The target is ribosomal-protein-alanine N-acetyltransferase from Burkholderiaceae; the sequence shown may be one domain of it.

Target sequence: MLPLFTEVDVSNAARIQLRPIDMSDAQRIFEIWSDREVMRFYDLAPLNSIDDARLLVSAMLKELAEGLSVRWAIVSKCSMRFIGSCGFRFDSRFYSASISFELERHSWRQGLMREALNAAIAHAYDHWQINRIQAITNLDNYASIGLLKSLGFVEEGVMRQWGYWKDAFHDVHLFSRIRADQRAMQTSLPA

Starting binder, 64 residues: MNLKLIILAYGDKLQVAFLDEEGEPLVLVLKKEDGKWKVISSSDKERSKKYEKIVVEAVEKEFP

Co-folded model of the target and the binder:
Amino acid sequence: MLPLFTEVDVSNAARIQLRPIDMSDAQRIFEIWSDREVMRFYDLAPLNSIDDARLLVSAMLKELAEGLSVRWAIVSKCSMRFIGSCGFRFDSRFYSASISFELERHSWRQGLMREALNAAIAHAYDHWQINRIQAITNLDNYASIGLLKSLGFVEEGVMRQWGYWKDAFHDVHLFSRIRADQRAMQTSLPA
Amino acid sequence: MNLKLIILAYGDKLQVAFLDEEGEPLVLVLKKEDGKWKVISSSDKERSKKYEKIVVEAVEKEFP
Repeated sequence: MLPLFTEVDVSNAARIQLRPIDMSDAQRIFEIWSDREVMRFYDLAPLNSIDDARLLVSAMLKELAEGLSVRWAIVSKCSMRFIGSCGFRFDSRFYSASISFELERHSWRQGLMREALNAAIAHAYDHWQINRIQAITNLDNYASIGLLKSLGFVEEGVMRQWGYWKDAFHDVHLFSRIRADQRAMQTSLPA
Repeated sequence: MNLKLIILAYGDKLQVAFLDEEGEPLVLVLKKEDGKWKVISSSDKERSKKYEKIVVEAVEKEFP
């Protein structure tokens, strides 16, 4: 069960800010999640209508109210536009969470998601009883693989036919980091 | 009735999420105006009405 938490510290994220998703984000979520290239590796089909996006946001808010997950809007400080989202789904029995994220195509390959995830992960370890954060990704999602490695995630292996979506079974990479990794990364950085 | 509130702070606002007595989600947004927290939006105006006072009181206690 998640404790009360405060605003995510983005002092080390020069180009983005994180805020809670709300229903006003439905239009931007529709625009981003209807993009076939953004959704290429996701277990959800591209959205077909603004009503699909409203249902998705409603589901996110319900999971938040249930204490099962949290999701932030990633907002560009330059344009003040919603450019993507990131969040955690919790398994509090085992002090663990799964992280997921997406970003609009125009914002790719600029390090923006790395800034957002660094802030979100630090926030999780600073304010929540989380030991393990895990991520899964398709085997050929090289951009996400590179990002996760750059964030200090360790590849644990391939989960054979773990997923079923878009009428097919999928192998996925399993990545993780643990609380001890967070302490090591903090102490290895120059003062 | 004891409510379990999930509170996300951002800027001068709080997003407050909880389940009503029937297990259905409600979300309120509060903003501090003139030194007091006030509800400025909700996910369902009719259903949230009876919870607003309790939520504001809890927020004032936690975020004076």

Every structure and every outcome below comes from computation; nothing here has been measured at the bench.

The first candidate carries two replacements in the binder, Y10H on strand 1 and A17Y on strand 2. Predicted binding is greatly reduced, so the starting design remains the incumbent. Tyr10 lies against the target's Arg19 and Pro20, and Ala17 against its Leu64 and Ala65. The model gives no trustworthy placement for the pair. Tyrosine is far bulkier than alanine, so crowding at 17 may contribute.

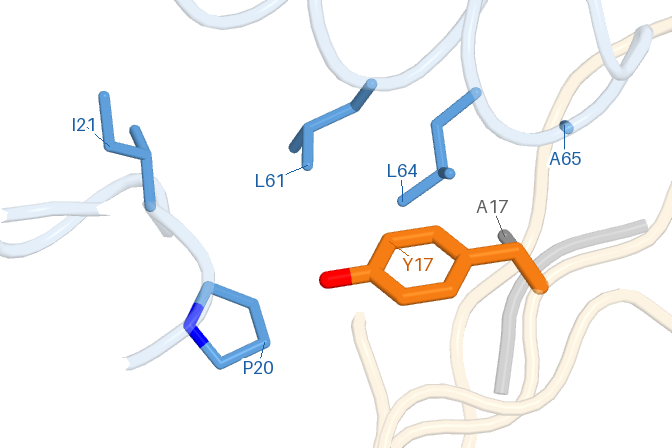
Close-up of A17Y, with the old side chain in gray, the new one in orange and target residues Pro20, Ile21, Leu61, Leu64 and Ala65 in blue. These views use one predicted model apiece and draw its polar contacts as dashes; the text counts only contacts that most of the models share.

Next come I6M on strand 1 and P25Q on strand 3. This candidate is predicted to bind worse than the incumbent, which stays. Ile6 rests on the target's Leu64 and Pro25 on its Lys62; the new pose is too uncertain to show what replaces those contacts. Glutamine is more polar than proline and methionine more flexible than isoleucine, but the pair can't be separated.

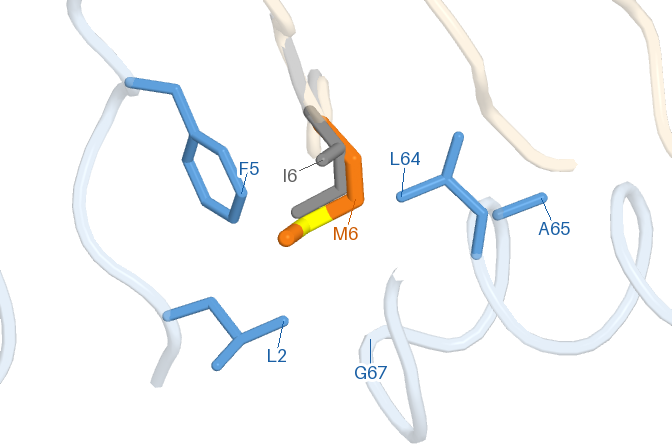
Close-up of I6M, with target residues Leu2, Phe5, Leu64, Ala65 and Gly67.

Y10H now appears by itself. It is predicted to destabilize the complex, and the incumbent is kept. Tyr10 covers Arg19 and Pro20 of the target, and the histidine has no reliable pose. Histidine has a smaller ring, which probably covers that patch less well. Because the earlier pairing with A17Y fares worse still, A17Y looks harmful in its own right.

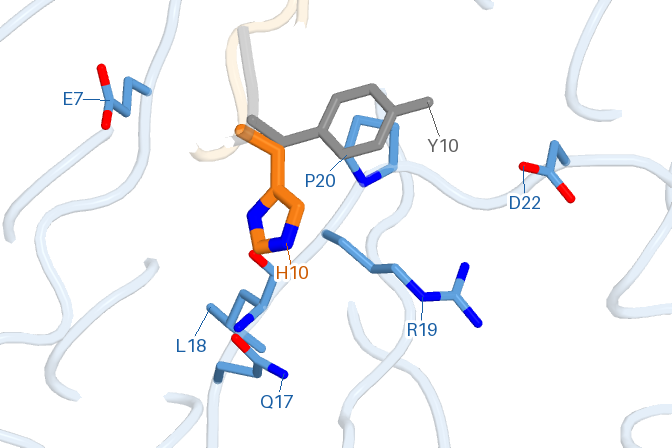
Close-up of Y10H, with target residues Glu7, Gln17, Leu18, Arg19, Pro20 and Asp22.

The next candidate combines I7Q on strand 1 with F18V on strand 2. Predicted binding drops sharply, and the incumbent holds. Ile7 sits on the target's Leu4, while Phe18 only grazes Ala65. With no dependable pose, the likeliest reason is that polar glutamine is a poor partner for leucine, though F18V may share the blame.

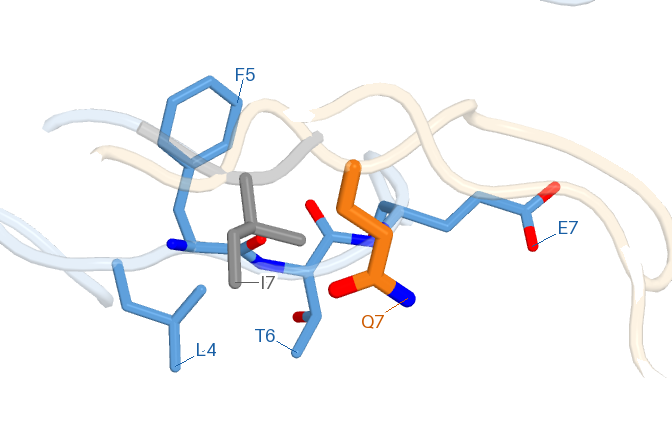
Close-up of I7Q, the variant laid onto the earlier design's pose, with target residues Leu4, Phe5, Thr6 and Glu7.

A58V is a single replacement on the binder's helix. It is predicted to bind better and becomes the incumbent. Neither alanine nor valine touches the target steadily, so the contacts don't explain the gain. An effect within the binder itself is possible, but nothing here shows it.

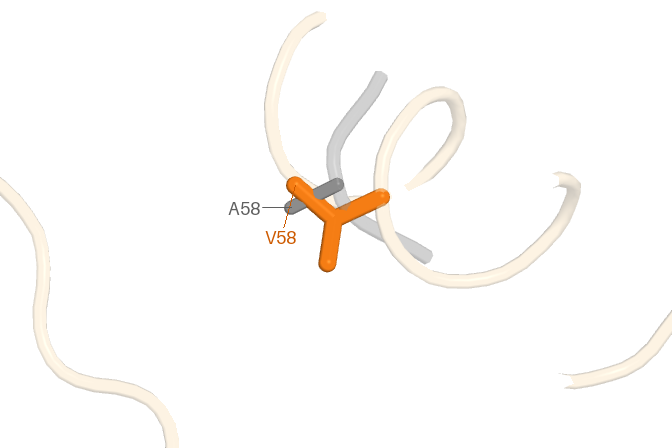
Close-up of A58V, where no target residue is close enough to be drawn.

On that background, I6V and Y10H are tried together on strand 1. The candidate is predicted to bind worse, so the A58V design stays. Ile6 now reaches the target's Phe5, Leu64 and Ala65, and Tyr10 still covers Arg19 and Pro20. Neither new side chain is placed reliably. Valine is smaller than isoleucine and may fill less of the space, but Y10H clouds the reading.

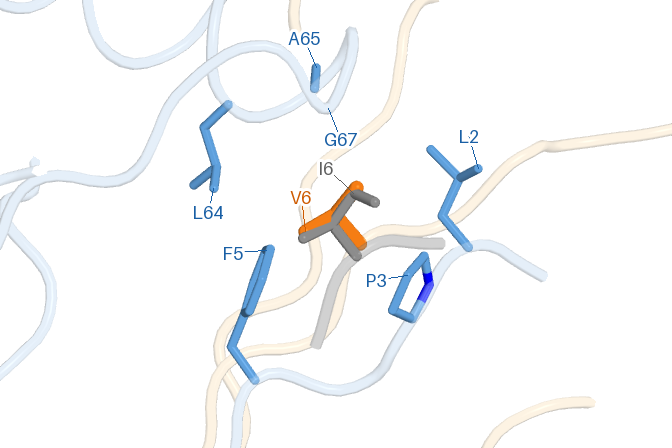
Close-up of I6V, with target residues Leu2, Pro3, Phe5, Leu64, Ala65 and Gly67.

Y10H returns, this time with V27A on strand 3. Predicted binding is greatly improved, and both replacements are carried forward. His10 keeps Arg19 and Pro20 and gains a hydrogen bond to the target's Glu7, a polar partner that suits histidine. Ala27 still meets Leu61, as valine did. Elsewhere, Ile7 moves onto Leu2 and pairs backbone to backbone with Pro3, and Leu19 trades Glu66 for Lys62, while Gly23 loses its backbone hydrogen bond to Lys62. Since Y10H alone does poorly on the starting design, the gain belongs to the combination or its background.

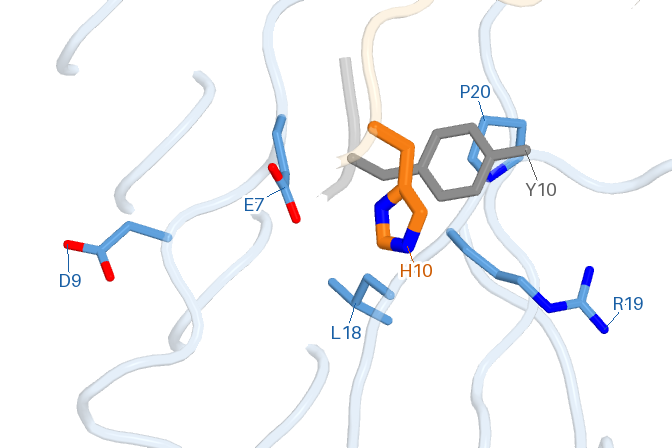
Close-up of Y10H, with target residues Glu7, Asp9, Leu18, Arg19 and Pro20.

H10W and P25L follow, on strands 1 and 3. They are predicted to destabilize the complex badly, and the incumbent survives. His10 has its hydrogen bond to Glu7 to lose, and Pro25 its contacts with Ser58, Leu61 and Lys62. The pose is unreliable, so actual losses can't be listed; tryptophan's bulk may not fit where histidine does.

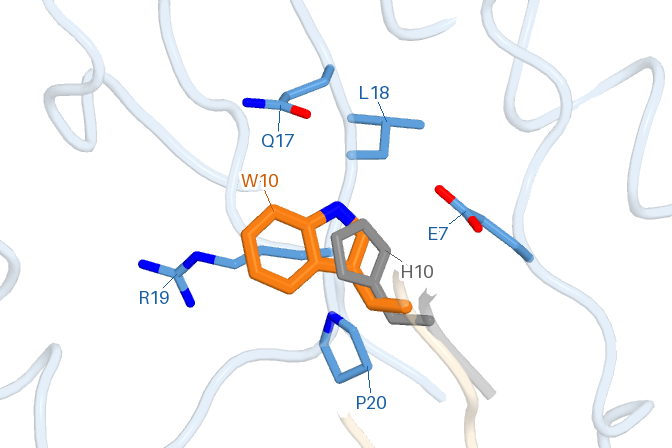
Close-up of H10W, with target residues Glu7, Gln17, Leu18, Arg19 and Pro20.

L5Q is a lone replacement in the loop before strand 1. It is predicted to bind far worse, and the incumbent is unchanged. Leu5 merely brushes the target's Pro3, and Gln5 has no dependable pose. So small a contact doesn't account for so large a drop.

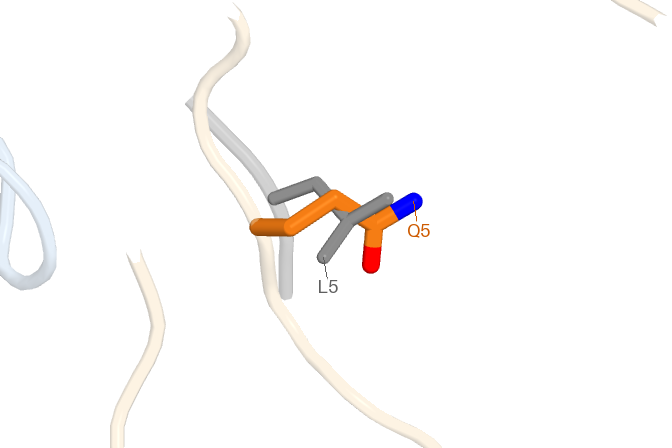
Close-up of L5Q, where no target residue is close enough to be drawn.

Four replacements arrive together: I6R, A9L and H10F on strand 1, and E62K on the helix. Predicted binding is greatly improved again, and all four are carried forward. Arg6 gives up Pro3 and Phe5 but hydrogen-bonds to the backbone of Leu2, Leu64 and Ala65, while lying along Leu2, Leu4, Leu64, Ala65 and Gly67. Leu9 packs on Phe5 and Glu7, its backbone pairing now with Thr6 and Val8 rather than Phe5. Phe10 keeps Arg19 and Pro20, swapping Glu7 for Asp9. Residue 62 leaves Leu2. Arginine's several polar groups plausibly help, but no share of the gain can be assigned.

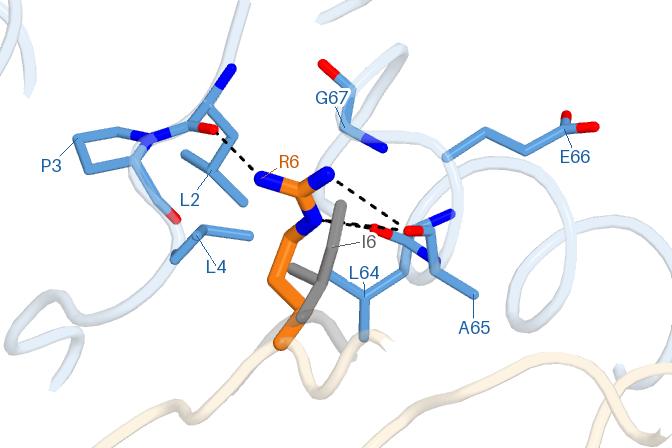
Close-up of I6R, with target residues Leu2, Pro3, Leu4, Leu64, Ala65, Glu66 and Gly67.

The next candidate has R6M, Q15Y, V29L and F63Y. Predicted binding is far lower, and the incumbent remains. Met6 still touches Leu2, Phe5 and Leu64 but has none of arginine's hydrogen bonds, which its side chain cannot make. Tyr15 actually adds Asp22, Leu61 and Leu64 while keeping the bond to Ile21's backbone. Residue 63 shifts from Phe5 to Leu4, and Ile7 loses its backbone pairing with Thr6. Extra contact at 15 evidently doesn't rescue the group.

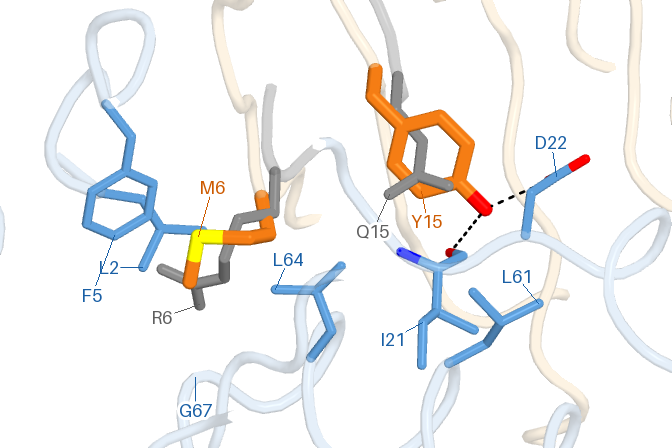
Close-up of R6M and Q15Y, with target residues Leu2, Phe5, Ile21, Asp22, Leu61, Leu64 and Gly67.

L5F, L8A, L9R and F18L come next. This candidate is predicted to bind much worse, and nothing is carried forward. Leu8 sits on Val8, Pro20 and Leu64 of the target; Ala8 just skims Thr6 and Pro20. Arg9 loses the firm packing on Phe5 and Glu7 and the backbone pairing with Thr6 and Val8. Phe5 and Leu18 of the binder make only glancing contacts. Alanine's small side chain probably leaves the patch under residue 8 poorly filled, though four changes are mixed here.

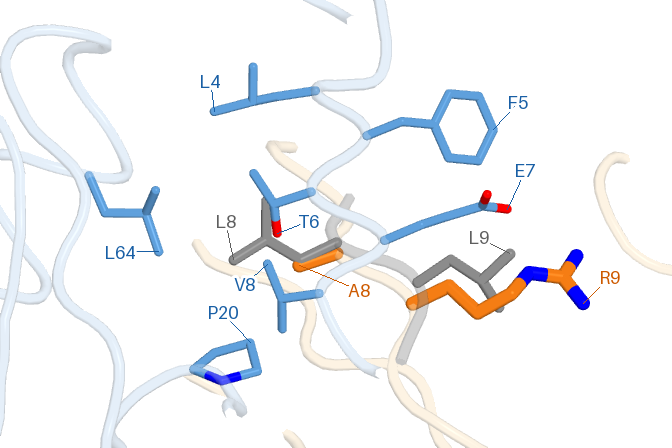
Close-up of L9R and L8A, with target residues Leu4, Phe5, Thr6, Glu7, Val8, Pro20 and Leu64.

R6K, I7L, L14F and F63R form another foursome. Together they are predicted to destabilize the complex severely, so the incumbent stands. Lys6 retains the positive charge but only the contact with Ala65, without arginine's hydrogen bonds. Leu7 moves from Phe5 to Leu4 and loses the backbone pairing with Leu4 and Thr6, and Arg63 no longer meets Phe5. Charge alone seems not to replace what arginine does at 6.

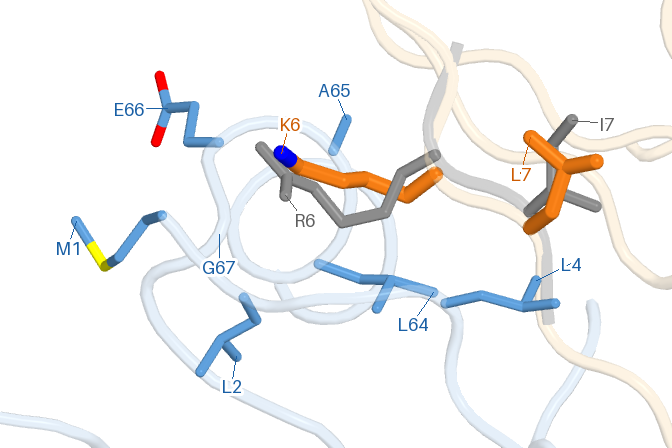
Close-up of R6K and I7L, with target residues Met1, Leu2, Leu4, Leu64, Ala65, Glu66 and Gly67.

Then G11W, Q15F, F18L and G23A are tried. Predicted binding is much reduced; the incumbent stays. Gly11 hydrogen-bonds through its backbone to the target's Asp9, and Gln15's side chain does so to the backbone of Ile21. The new pose is unreliable, but phenylalanine has no side-chain group for such a bond, a likely cost at 15.

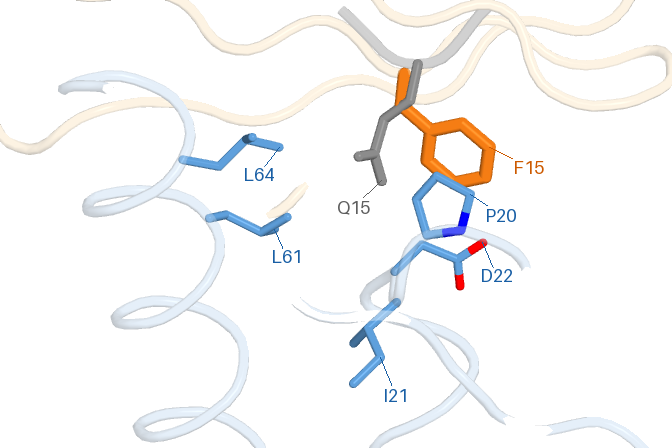
Close-up of Q15F, with target residues Pro20, Ile21, Asp22, Leu61 and Leu64.

I7V, L8E, L9M and Q15H follow. The candidate is predicted to bind far worse, and the incumbent is retained. Leu8's surroundings, Val8, Pro20 and Leu64, are greasy, so a charged glutamate is probably unwelcome there. No replacement is placed with confidence, and the other three may also matter.

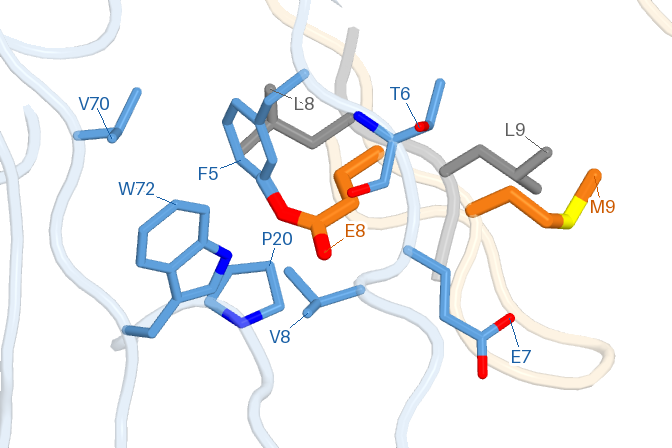
Close-up of L8E and L9M, with target residues Phe5, Thr6, Glu7, Val8, Pro20, Val70 and Trp72.

F10H, which restores an earlier residue, is paired with F18M. Predicted binding falls steeply, and Phe10 stays. Phe10 packs on Asp9, Arg19 and Pro20, whereas His10 now lacks a reliable pose. Histidine is more polar than phenylalanine and may suit this background less, with F18M a possible accomplice.

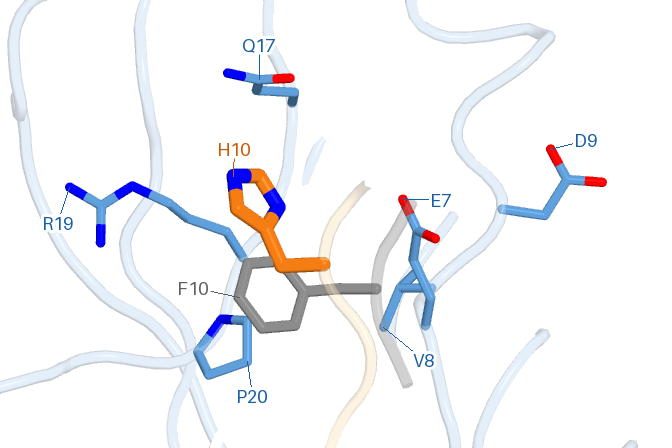
Close-up of F10H, with target residues Glu7, Val8, Asp9, Gln17, Arg19 and Pro20.

R6Y is a single replacement. It is predicted to destabilize the complex strongly, and Arg6 remains. Tyr6 touches even more residues than arginine, adding Pro3 and Glu66, yet the hydrogen bonds to the backbone of Leu2, Leu64 and Ala65 are gone. Their loss is the likeliest explanation.

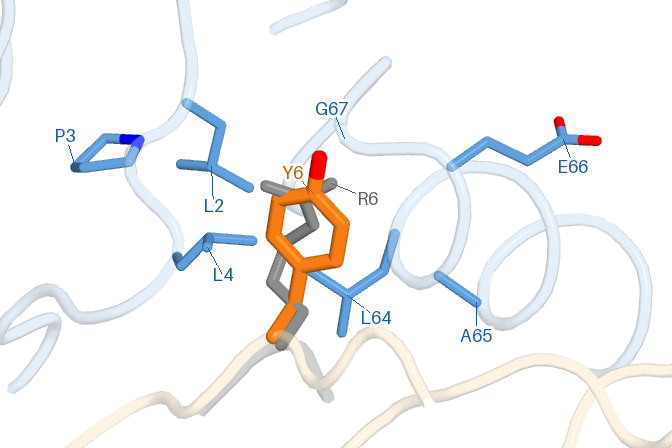
Close-up of R6Y, with target residues Leu2, Pro3, Leu4, Leu64, Ala65, Glu66 and Gly67.

The last candidate joins G11Y and P25W. Predicted binding is again far poorer, and the incumbent is kept. Gly11's backbone bond to Asp9 and Pro25's packing on Ser58, Leu61 and Lys62 are what the pair puts at risk. Both newcomers are much larger, so crowding is plausible, but the pose is not dependable.

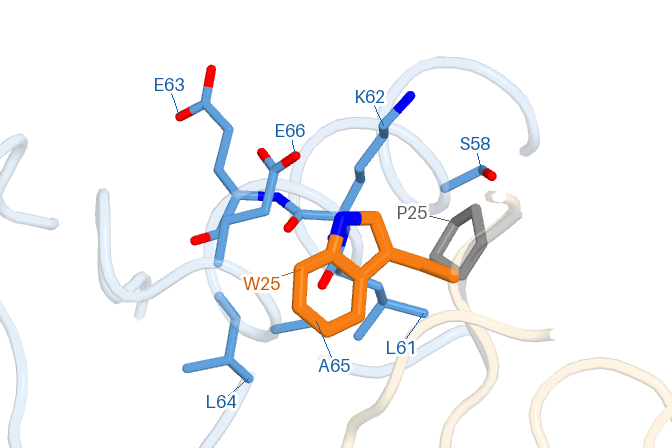
Close-up of P25W, the variant laid onto the earlier design's pose, with target residues Ser58, Leu61, Lys62, Glu63, Leu64, Ala65 and Glu66.

The best design overall is therefore the one carrying I6R, A9L, Y10F, V27A, A58V and E62K, predicted to bind far better than the start.

Final binder: MNLKLRILLFGDKLQVAFLDEEGEPLALVLKKEDGKWKVISSSDKERSKKYEKIVVEVVEKKFP

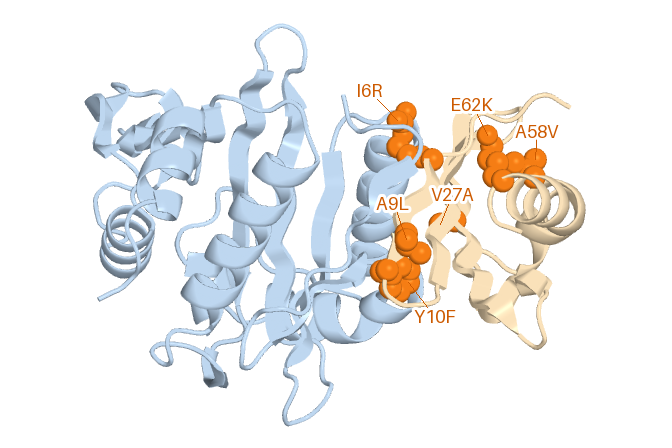
The whole final complex, target pale blue and binder pale orange, with the side chains that differ from the start as orange spheres.

What the predictions favor for this target is a first strand, residues 6 to 10, that does most of the work. Position 6 wants arginine, which can hydrogen-bond to the target's backbone; tyrosine fails there alone, and methionine and lysine fail in company. Positions 7, 8 and 9 favor isoleucine, leucine and leucine against a largely greasy surface, though every alternative there was tested alongside other changes. Position 10 favors phenylalanine in the final background, but histidine's mixed record shows that the answer depends on its neighbors.

Around that strand, keep Gly11, whose backbone bonds to Asp9, and Gln15, whose side chain bonds to Ile21's backbone. Keep Ala17 small and Pro25 as it is. Evidence at 11, 15 and 25 comes only from combinations, so it is suggestive rather than settled. Avoid polar glutamine at 5, even though the contacts don't say why. Phe18 is unresolved, since it never changes alone. Finally, A58V is a reminder that a replacement away from the interface can improve predicted binding too.